# Fitting an antibody Fv to non-histone chromosomal protein 6

The binder covers a mostly helical surface of fungal non-histone chromosomal protein 6. One stretch is rich in charged and polar side chains, while its neighbour presents proline, tyrosine and methionine. All structures and binding effects here are computed, and experiments would be needed to confirm them.

Target sequence: MAKADTKTKSSTSTQKRTTKAKKDPDAPKRPLSAYMFFSQDQRERVKNANPEAGFGEVGRLLGAKWKEMSEAEKKPYNDMANRDKARAEAEKAAYNKRR

Starting antibody Fv: VH: EVQLVESGGGLVQPGGSLKLSCAASGFDFSSYTMNWVRQAPGKGLEWVARIERRLNTYDTYYADSVKDRFTISRDDSKNTAYLQMNNLKTEDTAVYYCARGLGGILALGDYWGQGTLVTVSS VL: QTVVTQEPSLTVSPGGTVTLTCGSSTGAVTNGNGPNWVQQKPGQAPRGLIGSYNYPNSGTPARFSGSLLGGKAALTLSGVQPEDEAEYYCLLYHSSLLVFGGGTKLTVL

The two are predicted to dock like this:
């Protein structure tokens, strides 16, 4: 059965996104997380280093790499996520004013 | 404050060599990929070379136009990236900029240096 | 070999809206190409405006936004200001290499 003694609170339940985003094509895009920027940045490299890996295994390898990274290595992705959150908030405010 | 400062440009004859430096400050240099981009007089931007950050094992990539003549390197202990340019040609005449990035699809990022002029002329 | 194509020049009135596009000879531009937008004013070094996935870089005015549009990357300026007169370069990632477009000269009249 699962090992509970190594789970981190921030990486399990608080990382789940609500999936109830509106389907309005004019609605602003949701902001990307730091991990999403990281995974998009690193996917090709992980795939090239593991050419036999399937889709699910590439995802698992990306998650493992992220967990090993230092805060300094994560900071550029955190900065991107913070700026995208600000972009998303500004666009959402403009969108809500139109309605 | 993030700063990138290029140096080492100058006048050189065809077939000659130069080594450019890009001194970085204000950020954790080892966590960023470094690029060289050039601009010939009156022309657009041309990507030249990239050296990956420590996370990406310092892999190097080159535009076809400079491959086998130019070598990008870095010294994280000095916060400096380098471009060794050998067998220079008149078409290598340009302002050379360094720019930081993250590699992969995030390759070129938010900060650029002021540039250093390389003139290749007889 | 990949060619990245931009409009050579565009003109817009102050306060107007303009969209610059960036196409690739290899097919539709996607997020996998990590489009970046770089501004260069006359006599100045370039500066990054919009990073991959259309996030604004530090100091980028809110009037700049990036998107994917009709198989191209797009940079939209809403409420254009005179100081936006500049050359705008698109940069795409292809197979570990980076390729600039030819640049769009934006004139604000």
């Amino acid at each position: 059965m699962a090992k509970a003694d190594t789970k981190t609170k921030s990486s399990t339940s608080t990382q789940k996104r609500t999936t109830k985003a509106k389907k309005d094509p004019d609605a602003p895009k949701r902001p990307l997380s730091a991990y999403m920027f990281f995974s998009q940045d690193q996917r090709e490299r992980v795939k090239n280093a593991n050419p036999e890996a399937g889709f699910g295994e590439v995802g698992r390898l990306l998650g493992a790499k992220w967990k090993e990274m230092s805060e300094a290595e994560k900071k550029p992705y955190n900065d991107m996520a913070n700026r995208d959150k600000a972009r998303a908030e500004a666009e959402k405010a403009a969108y809500n004013k139109r309605r | 404050e993030v700063q990138l400062v290029e140096s080492g440009g100058g006048l050189v004859q065809p077939g000659g060599s130069l080594k450019l430096s890009c001194a970085a400050s204000g950020f954790d240099f080892s966590s960023y990929t470094m690029n060289w981009v050039r601009q010939a007089p009156g022309k657009g931007l041309e990507w030249v070379a990239r050296i990956e950050r420590r996370l990406n094992t310092y892999d190097t990539y080159y535009a076809d136009s400079v491959k086998d003549r130019f070598t990008i390197s870095r010294d994280d202990s000095k916060n400096t990236a380098y471009l060794q340019m050998n067998n220079l040609k008149t078409e290598d005449t340009a302002v050379y900029y360094c720019a930081r990035g993250l590699g992969g699809i995030l390759a070129l990022g938010d900060y650029w240096g002021q540039g250093t002029l390389v003139t290749v002329s007889s | 070999q990949t060619v990245v194509t931009q409009e050579p020049s565009l003109t817009v009135s102050p306060g107007g809206t303009v969209t610059l596009t960036c196409g690739s000879s290899t097919g539709a531009v996607t997020n996998g190409n990590g489009p970046n937008w770089v501004q260069q004013k006359p006599g100045q070094a370039p500066r990054g405006l919009i990073g991959s996935y259309n996030y604004p870089n530090s100091g980028t005015p809110a009037r700049f936004s990036g998107s994917l549009l009709g198989g191209k990357a797009a940079l939209t300026l809403s409420g254009v200001q005179p100081e936006d007169e500049a050359e705008y370069y698109c940069l795409l990632y292809h197979s570990s290499l980076l390729v600039f477009g030819g640049g769009t000269k934006l004139t604000v009249l």

Binder residues are labelled heavy or light, and residues without a chain label belong to the target. Numbering runs sequentially along each chain, rather than by an antibody scheme.

At the start, heavy R53 and heavy D59 in the CDR-H2 loop form salt bridges with D41 and R45, respectively. CDR-H3 lays two leucines against Y77 and M80, while light-chain tyrosines reach F37, Q40, E44, M80 and R83. Each round mutates the running best, initially this design, and is compared with it.

## Round 1: light S52D, S58R and S96T

In CDR-L2, light S52 has no consistent target contact and light S58 just grazes R83. Light S96, in CDR-L3, also lacks a partner. The variant ranks lower and is dropped. Light D52 only brushes Q40, light Y53 loses its packing there, and light R58 sits near R83. Repulsion between the arginines may contribute.

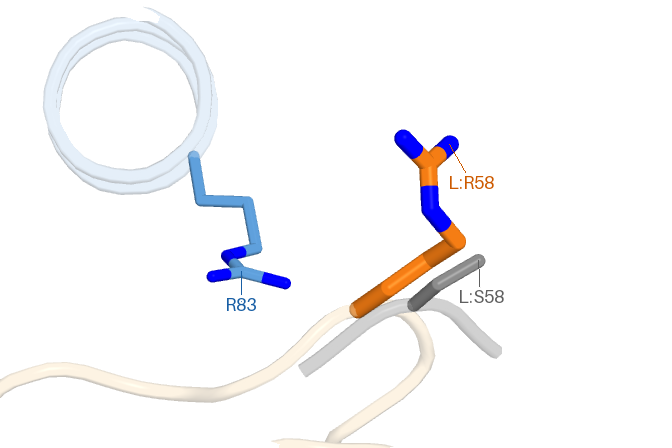
Light S58R beside R83, with the old side chain gray, the new one orange and the target's residues blue. These views use one predicted model apiece and draw its polar contacts as dashes; a bond that most other predictions lack is treated as absent in the text.

## Round 2: heavy D59Y and light Y55T

Heavy D59 pairs with R45, and light Y55 rests against M80 and R83. Predicted binding is far weaker with both replaced, so the starting design stays. The variant cannot be placed reliably on the target. Removing a complementary charge and a broad aromatic surface together plausibly costs too much.

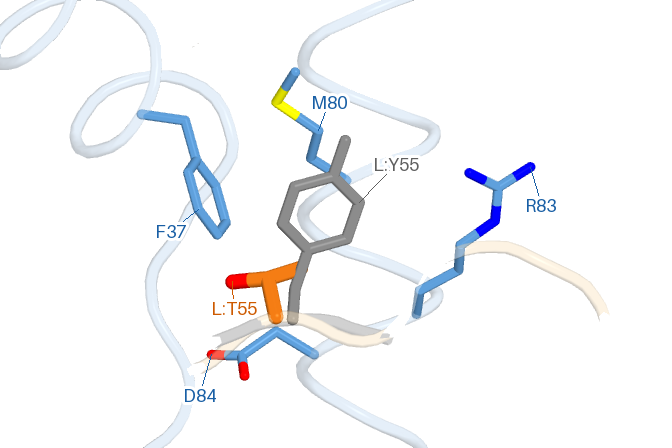
Light Y55T, laid onto the earlier design's pose, with F37, M80, R83 and D84.

## Round 3: heavy L106K and light S96H

Heavy L106, in CDR-H3, lies against D41, Y77 and M80, whereas light S96 has no regular partner. The ranking hardly moves, and the mutations are not kept. Neither new side chain settles on the target, and the contacts do not explain why losing the leucine's packing is tolerated.

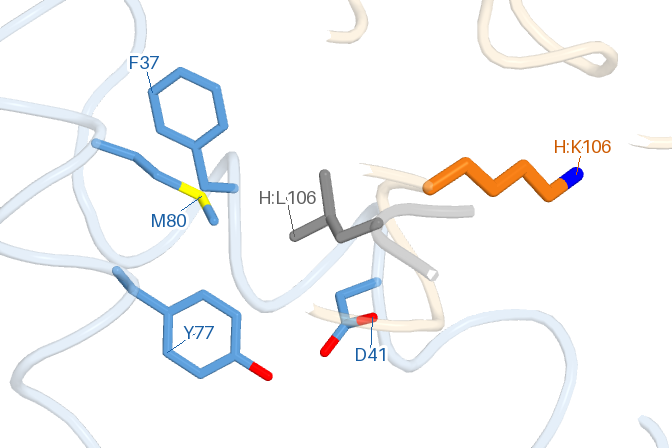
Heavy L106K with F37, D41, Y77 and M80.

## Round 4: heavy L102N

The other contacting leucine of CDR-H3, heavy L102, covers P76, Y77 and M80. Asparagine here is expected to hurt and is set aside. It retains only M80; elsewhere, light Y55 gains D84 and light Y53 loses Q40. A small polar amide is probably a poor cover for this largely nonpolar patch.

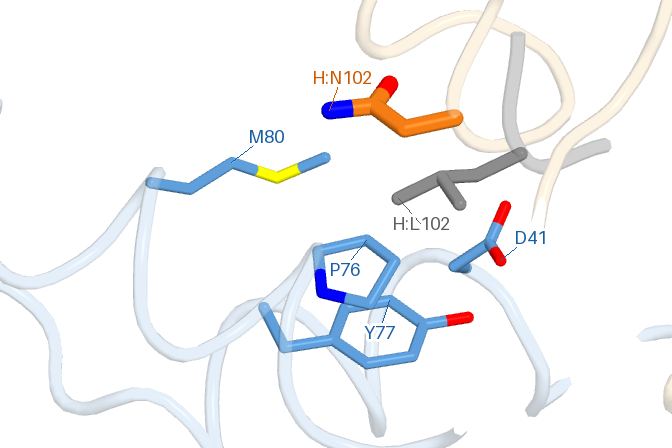
Heavy L102N with D41, P76, Y77 and M80.

## Round 5: heavy T57D

Heavy T57, in CDR-H2, lies at the edge of contact with R45. With aspartate, predicted binding is about the same, and the running best is unchanged. The new carboxylate also only skims R45, suggesting that a nearby opposite charge adds little without the geometry for a salt bridge.

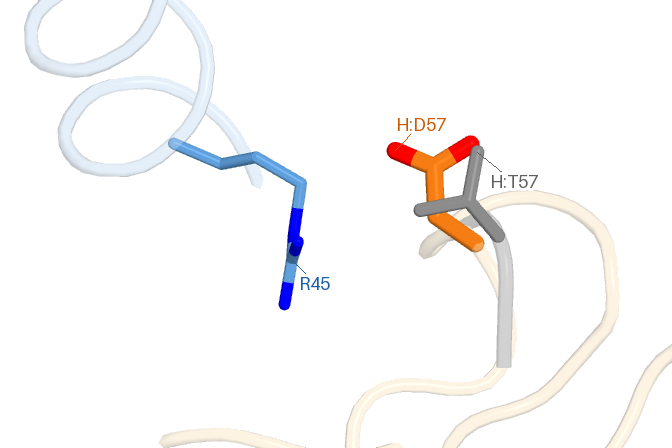
Heavy T57D beside R45.

## Round 6: heavy S31L

Heavy S31, in CDR-H1, makes glancing contact with A72, E73 and P76. The leucine variant ranks higher and becomes the running best. Heavy L31 packs against all three, although heavy R53 loses its packing with Y77. The larger, nonpolar side chain probably buries helix surface that serine leaves exposed.

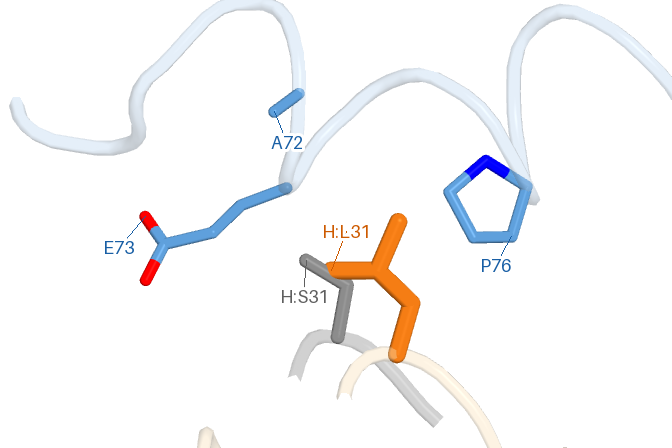
Heavy S31L with A72, E73 and P76.

## Round 7: heavy L102W, heavy I105N and light Y93G

In the running best, heavy L102 touches P76 and Y77, heavy I105 touches Q40, and light Y93 both packs against and hydrogen-bonds to E44. The result is a large predicted loss, and the set is discarded. Heavy W102 contacts D41, Y77 and M80, but heavy N105 and light G93 disengage. Heavy L106 also loses M80, and light P56 loses R87. Stripped contacts and crowding by tryptophan could each contribute.

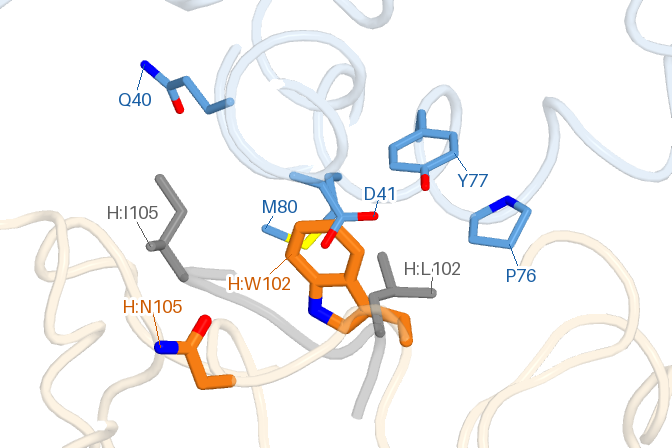
Heavy L102W and I105N with Q40, D41, P76, Y77 and M80.

## Round 8: heavy Y32F, I105V and L106D

Heavy Y32 sits against P76, heavy I105 against Q40, and heavy L106 against F37, D41, Y77 and M80. This variant is predicted to bind much more weakly and goes no further. No dependable arrangement of the complex emerges. The aspartate is a reasonable suspect, since it would put negative charge near D41 and nonpolar side chains, but its effect is not isolated.

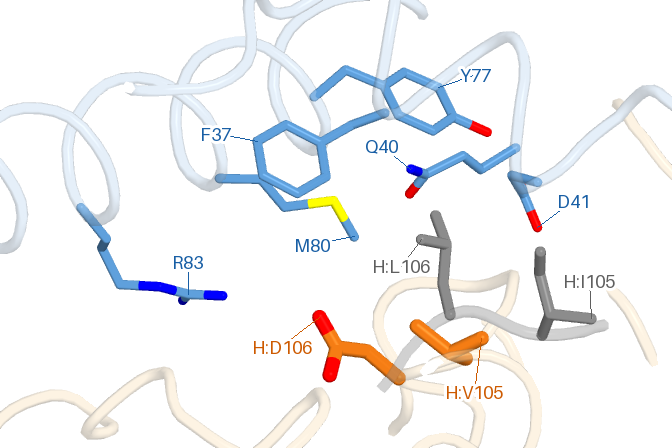
Heavy L106D and I105V with F37, Q40, D41, Y77, M80 and R83.

## Round 9: heavy L31S, heavy G103N and light L98W

Heavy L31 covers A72, E73 and P76, heavy G103 grazes D41, and light L98 has no stable contact. The combination ranks far lower, so heavy L31 stays. The restored serine hydrogen-bonds to the backbone of A72, while the other replacements add no contacts. The binder shifts, losing interactions with Y77, R83 and R87. Added bulk may disturb the loops, compounding the loss of leucine packing.

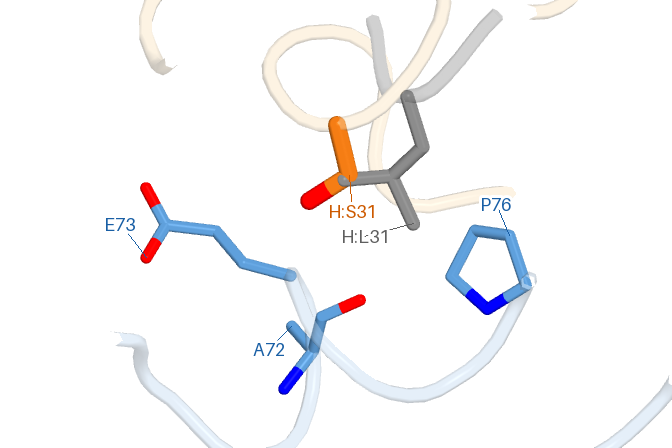
Heavy L31S with A72, E73 and P76.

## Round 10: heavy R53K and T57D

Heavy R53 forms a salt bridge with D41 and a hydrogen bond with Y77, while heavy T57 scarcely reaches R45. Together the mutations bring a predicted gain, and both are carried forward. Heavy K53 preserves both interactions, and heavy D57 now forms a salt bridge with R45. New hydrogen bonds join heavy N56 to D41 and light S96 to E44, though some packing at A72 and D41 disappears. Since aspartate alone changes little in round 5, the slimmer lysine may let the loop settle where that charge can pair.

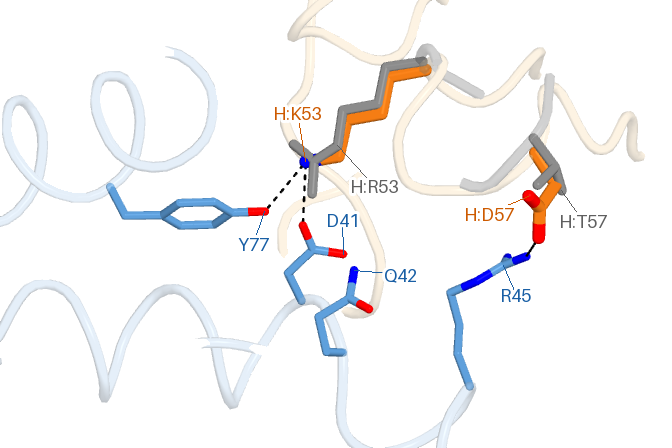
Heavy R53K and T57D with D41, Q42, R45 and Y77.

## Round 11: heavy K53V and G103D

Heavy K53 holds D41 and Y77, and heavy G103 lightly touches Q40 and D41. Replacing them is expected to hurt badly, and neither mutation is kept. Valine has no lasting target contact. Heavy D103 gains a salt bridge to R45 and a backbone hydrogen bond with D41, but brings its own negative charge close to D41. Heavy N56 loses its bonds to D41, Q42 and R45. The new interactions apparently cannot offset exchanging a positive neighbour of D41 for a negative one.

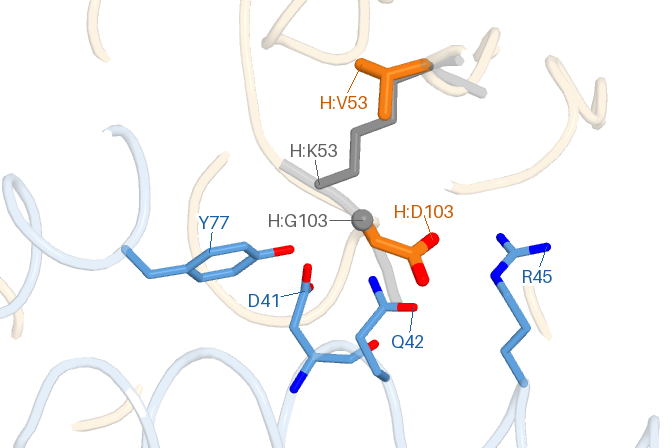
Heavy G103D and K53V with D41, Q42, R45 and Y77.

## Round 12: heavy L102H

Heavy L102 again spans P76, Y77 and M80. Histidine leaves predicted binding essentially level, and leucine remains. Like the asparagine of round 4, histidine keeps only M80, so contacts alone do not explain their different outcomes. Its larger ring may cover that methionine better.

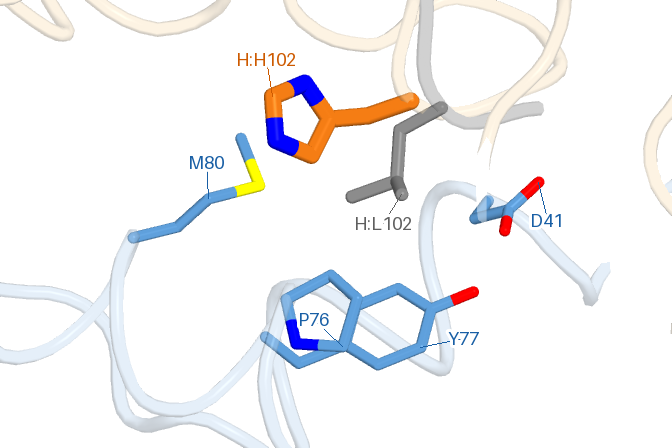
Heavy L102H with D41, P76, Y77 and M80.

## Round 13: heavy N56E, I105F and A107F

Heavy N56 hydrogen-bonds with D41, Q42 and R45. Heavy I105 meets Q40 through packing and a backbone hydrogen bond, and heavy A107 has no settled contact. The variant is predicted to bind more tightly and becomes the running best.

Heavy F105 packs against Q40, heavy F107 reaches M80, and heavy L106 between them trades Q40 for D41 and Y77. Heavy E56 keeps the Q42 bond and R45 packing but puts like charge near D41. Fuller packing by CDR-H3 is a plausible source of the gain, though this round cannot separate the mutations.

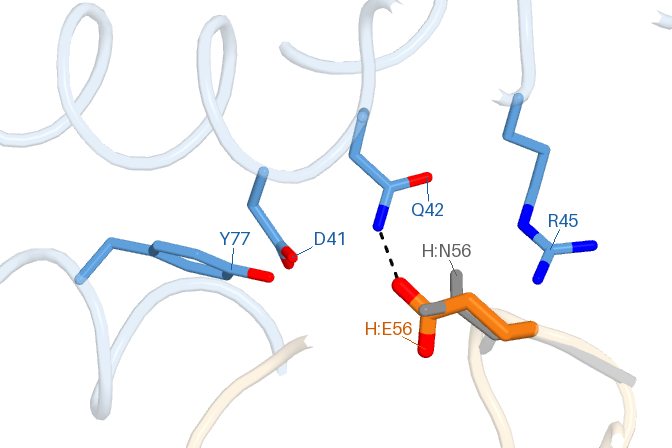
Heavy N56E with D41, Q42, R45 and Y77.

## Round 14: heavy E56Y and F107Y

Heavy E56 contacts Q42 and R45 close to D41, while heavy F107 leans on M80. With two tyrosines the design ranks much lower, and it is rejected. Heavy Y56 hydrogen-bonds with D41, Q42, R45 and Y77; heavy Y107 bonds to Q40 and packs against F37, D41 and M80. However, heavy K53 loses its salt bridge, and heavy L106 loses F37 and Y77. The new contacts seem to displace more valuable ones.

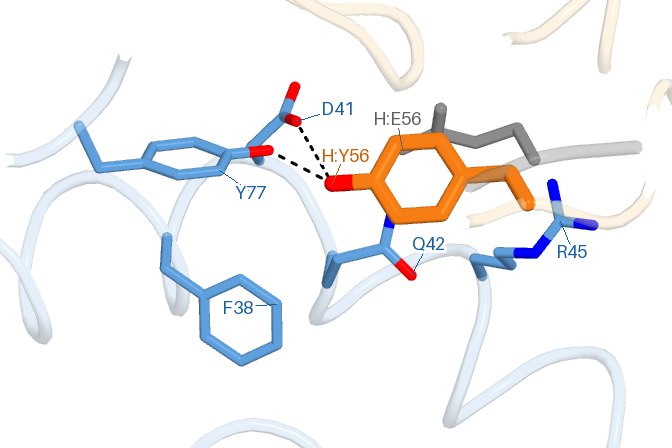
Heavy E56Y with F38, D41, Q42, R45 and Y77.

## Round 15: heavy E56T and L102K

Here the mutations replace heavy E56, the partner of Q42 and R45, and heavy L102, which covers P76, Y77 and M80. A steep predicted loss follows, leaving the running best in place. The bound position is too uncertain to assign contacts. Burying lysine's charge against the nonpolar patch may be costly, and threonine may fall short of Q42.

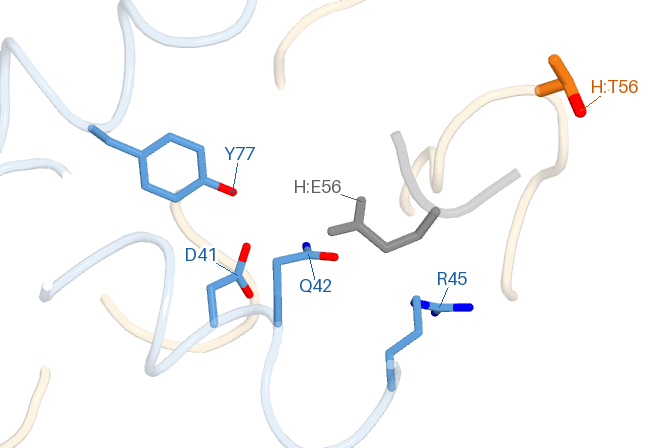
Heavy E56T, laid onto the earlier design's pose, with D41, Q42, R45 and Y77.

## Round 16: heavy L106I

Heavy L106 nestles among F37, D41, Y77 and M80. Its isomer makes predicted binding far weaker, so leucine stays. Isoleucine touches Q40, D41 and M80 but misses both aromatic rings, and light P56 loses R83. Branching nearer the backbone may fit poorly between heavy F105 and F107. Lysine is tolerated in round 3, before those phenylalanines arrive, so the sensitivity may depend on the surrounding loop.

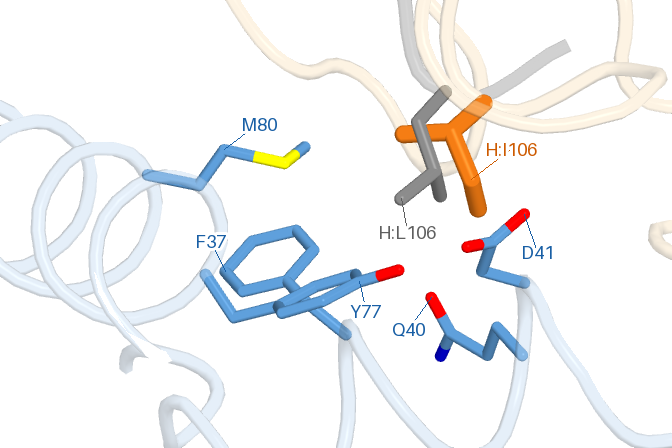
Heavy L106I with F37, Q40, D41, Y77 and M80.

## Round 17: heavy L102E, G104M and L106I

Heavy L102 and L106 together cover F37, D41, P76, Y77 and M80, while heavy G104 brushes D41. The variant ranks far lower and is not adopted. Heavy E102 gains a salt bridge to R83 and heavy M104 a backbone hydrogen bond with D41, while heavy I106 retains F37 and M80. Neither former leucine position reaches Y77, and heavy F107 leaves M80. The polar gains probably fail to repay the lost packing.

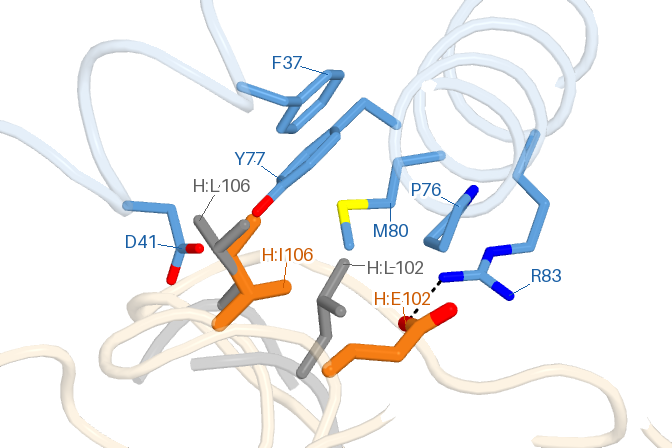
Heavy L106I and L102E with F37, D41, P76, Y77, M80 and R83.

## Round 18: heavy E56N

Heavy E56, which bonds to Q42 and packs against R45 near D41, reverts to asparagine. There is no appreciable predicted change, and glutamate is retained. Heavy N56 keeps the Q42 and R45 contacts, adds hydrogen bonds to R45 and removes the like charge. The tie suggests that the gain in round 13 comes from one or both phenylalanines.

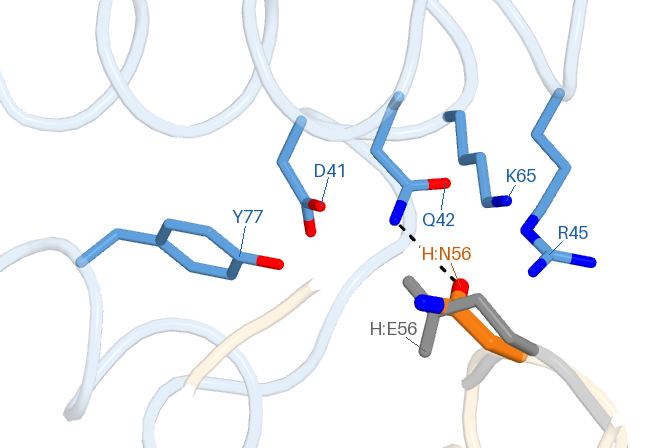
Heavy E56N with D41, Q42, R45, K65 and Y77.

## The final design: heavy S31L, R53K, N56E, T57D, I105F and A107F

The overall best is the design from round 13, which ranks far higher than the start. It combines the mutations of rounds 6, 10 and 13 with an unchanged light chain, and its interface is predicted with confidence.

Final sequence: VH: EVQLVESGGGLVQPGGSLKLSCAASGFDFSLYTMNWVRQAPGKGLEWVARIEKRLEDYDTYYADSVKDRFTISRDDSKNTAYLQMNNLKTEDTAVYYCARGLGGFLFLGDYWGQGTLVTVSS VL: QTVVTQEPSLTVSPGGTVTLTCGSSTGAVTNGNGPNWVQQKPGQAPRGLIGSYNYPNSGTPARFSGSLLGGKAALTLSGVQPEDEAEYYCLLYHSSLLVFGGGTKLTVL

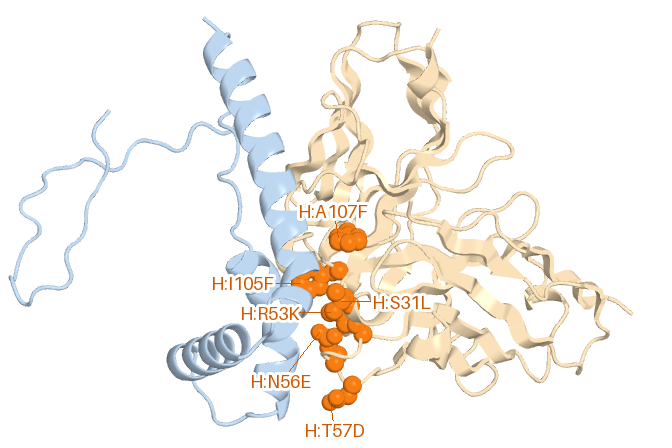
The whole final complex, with the target pale blue, the binder pale orange and side chains that differ from the start as orange spheres.

## What this target wants from a binder

The predictions favor well-fitted nonpolar cover around F37, P76, Y77 and M80. Leucine suits heavy 31, 102 and 106, with phenylalanines, introduced together, at heavy 105 and 107. Histidine is tolerated at heavy 102, but in the final loop even isoleucine is a poor substitute at heavy 106.

On the polar stretch, they favor complementary charges: lysine at heavy 53 facing D41, and aspartate at heavy 59 facing R45. Aspartate at heavy 57 belongs to a favorable pair, although its salt bridge is not among the final contacts. Heavy 56 accepts asparagine or glutamate as a hydrogen-bond partner for Q42. Heavy Y32 and L55, with light Y53, Y55, P56 and Y93, complete the modelled footprint, though none is tested alone.

The predictions disfavor variants that add negative charge to CDR-H3 near D41, put arginine beside R83, or shrink the contacting light-chain tyrosines. They also disfavor extra polar bonds that come at the expense of the D41 salt bridge or the packing against Y77.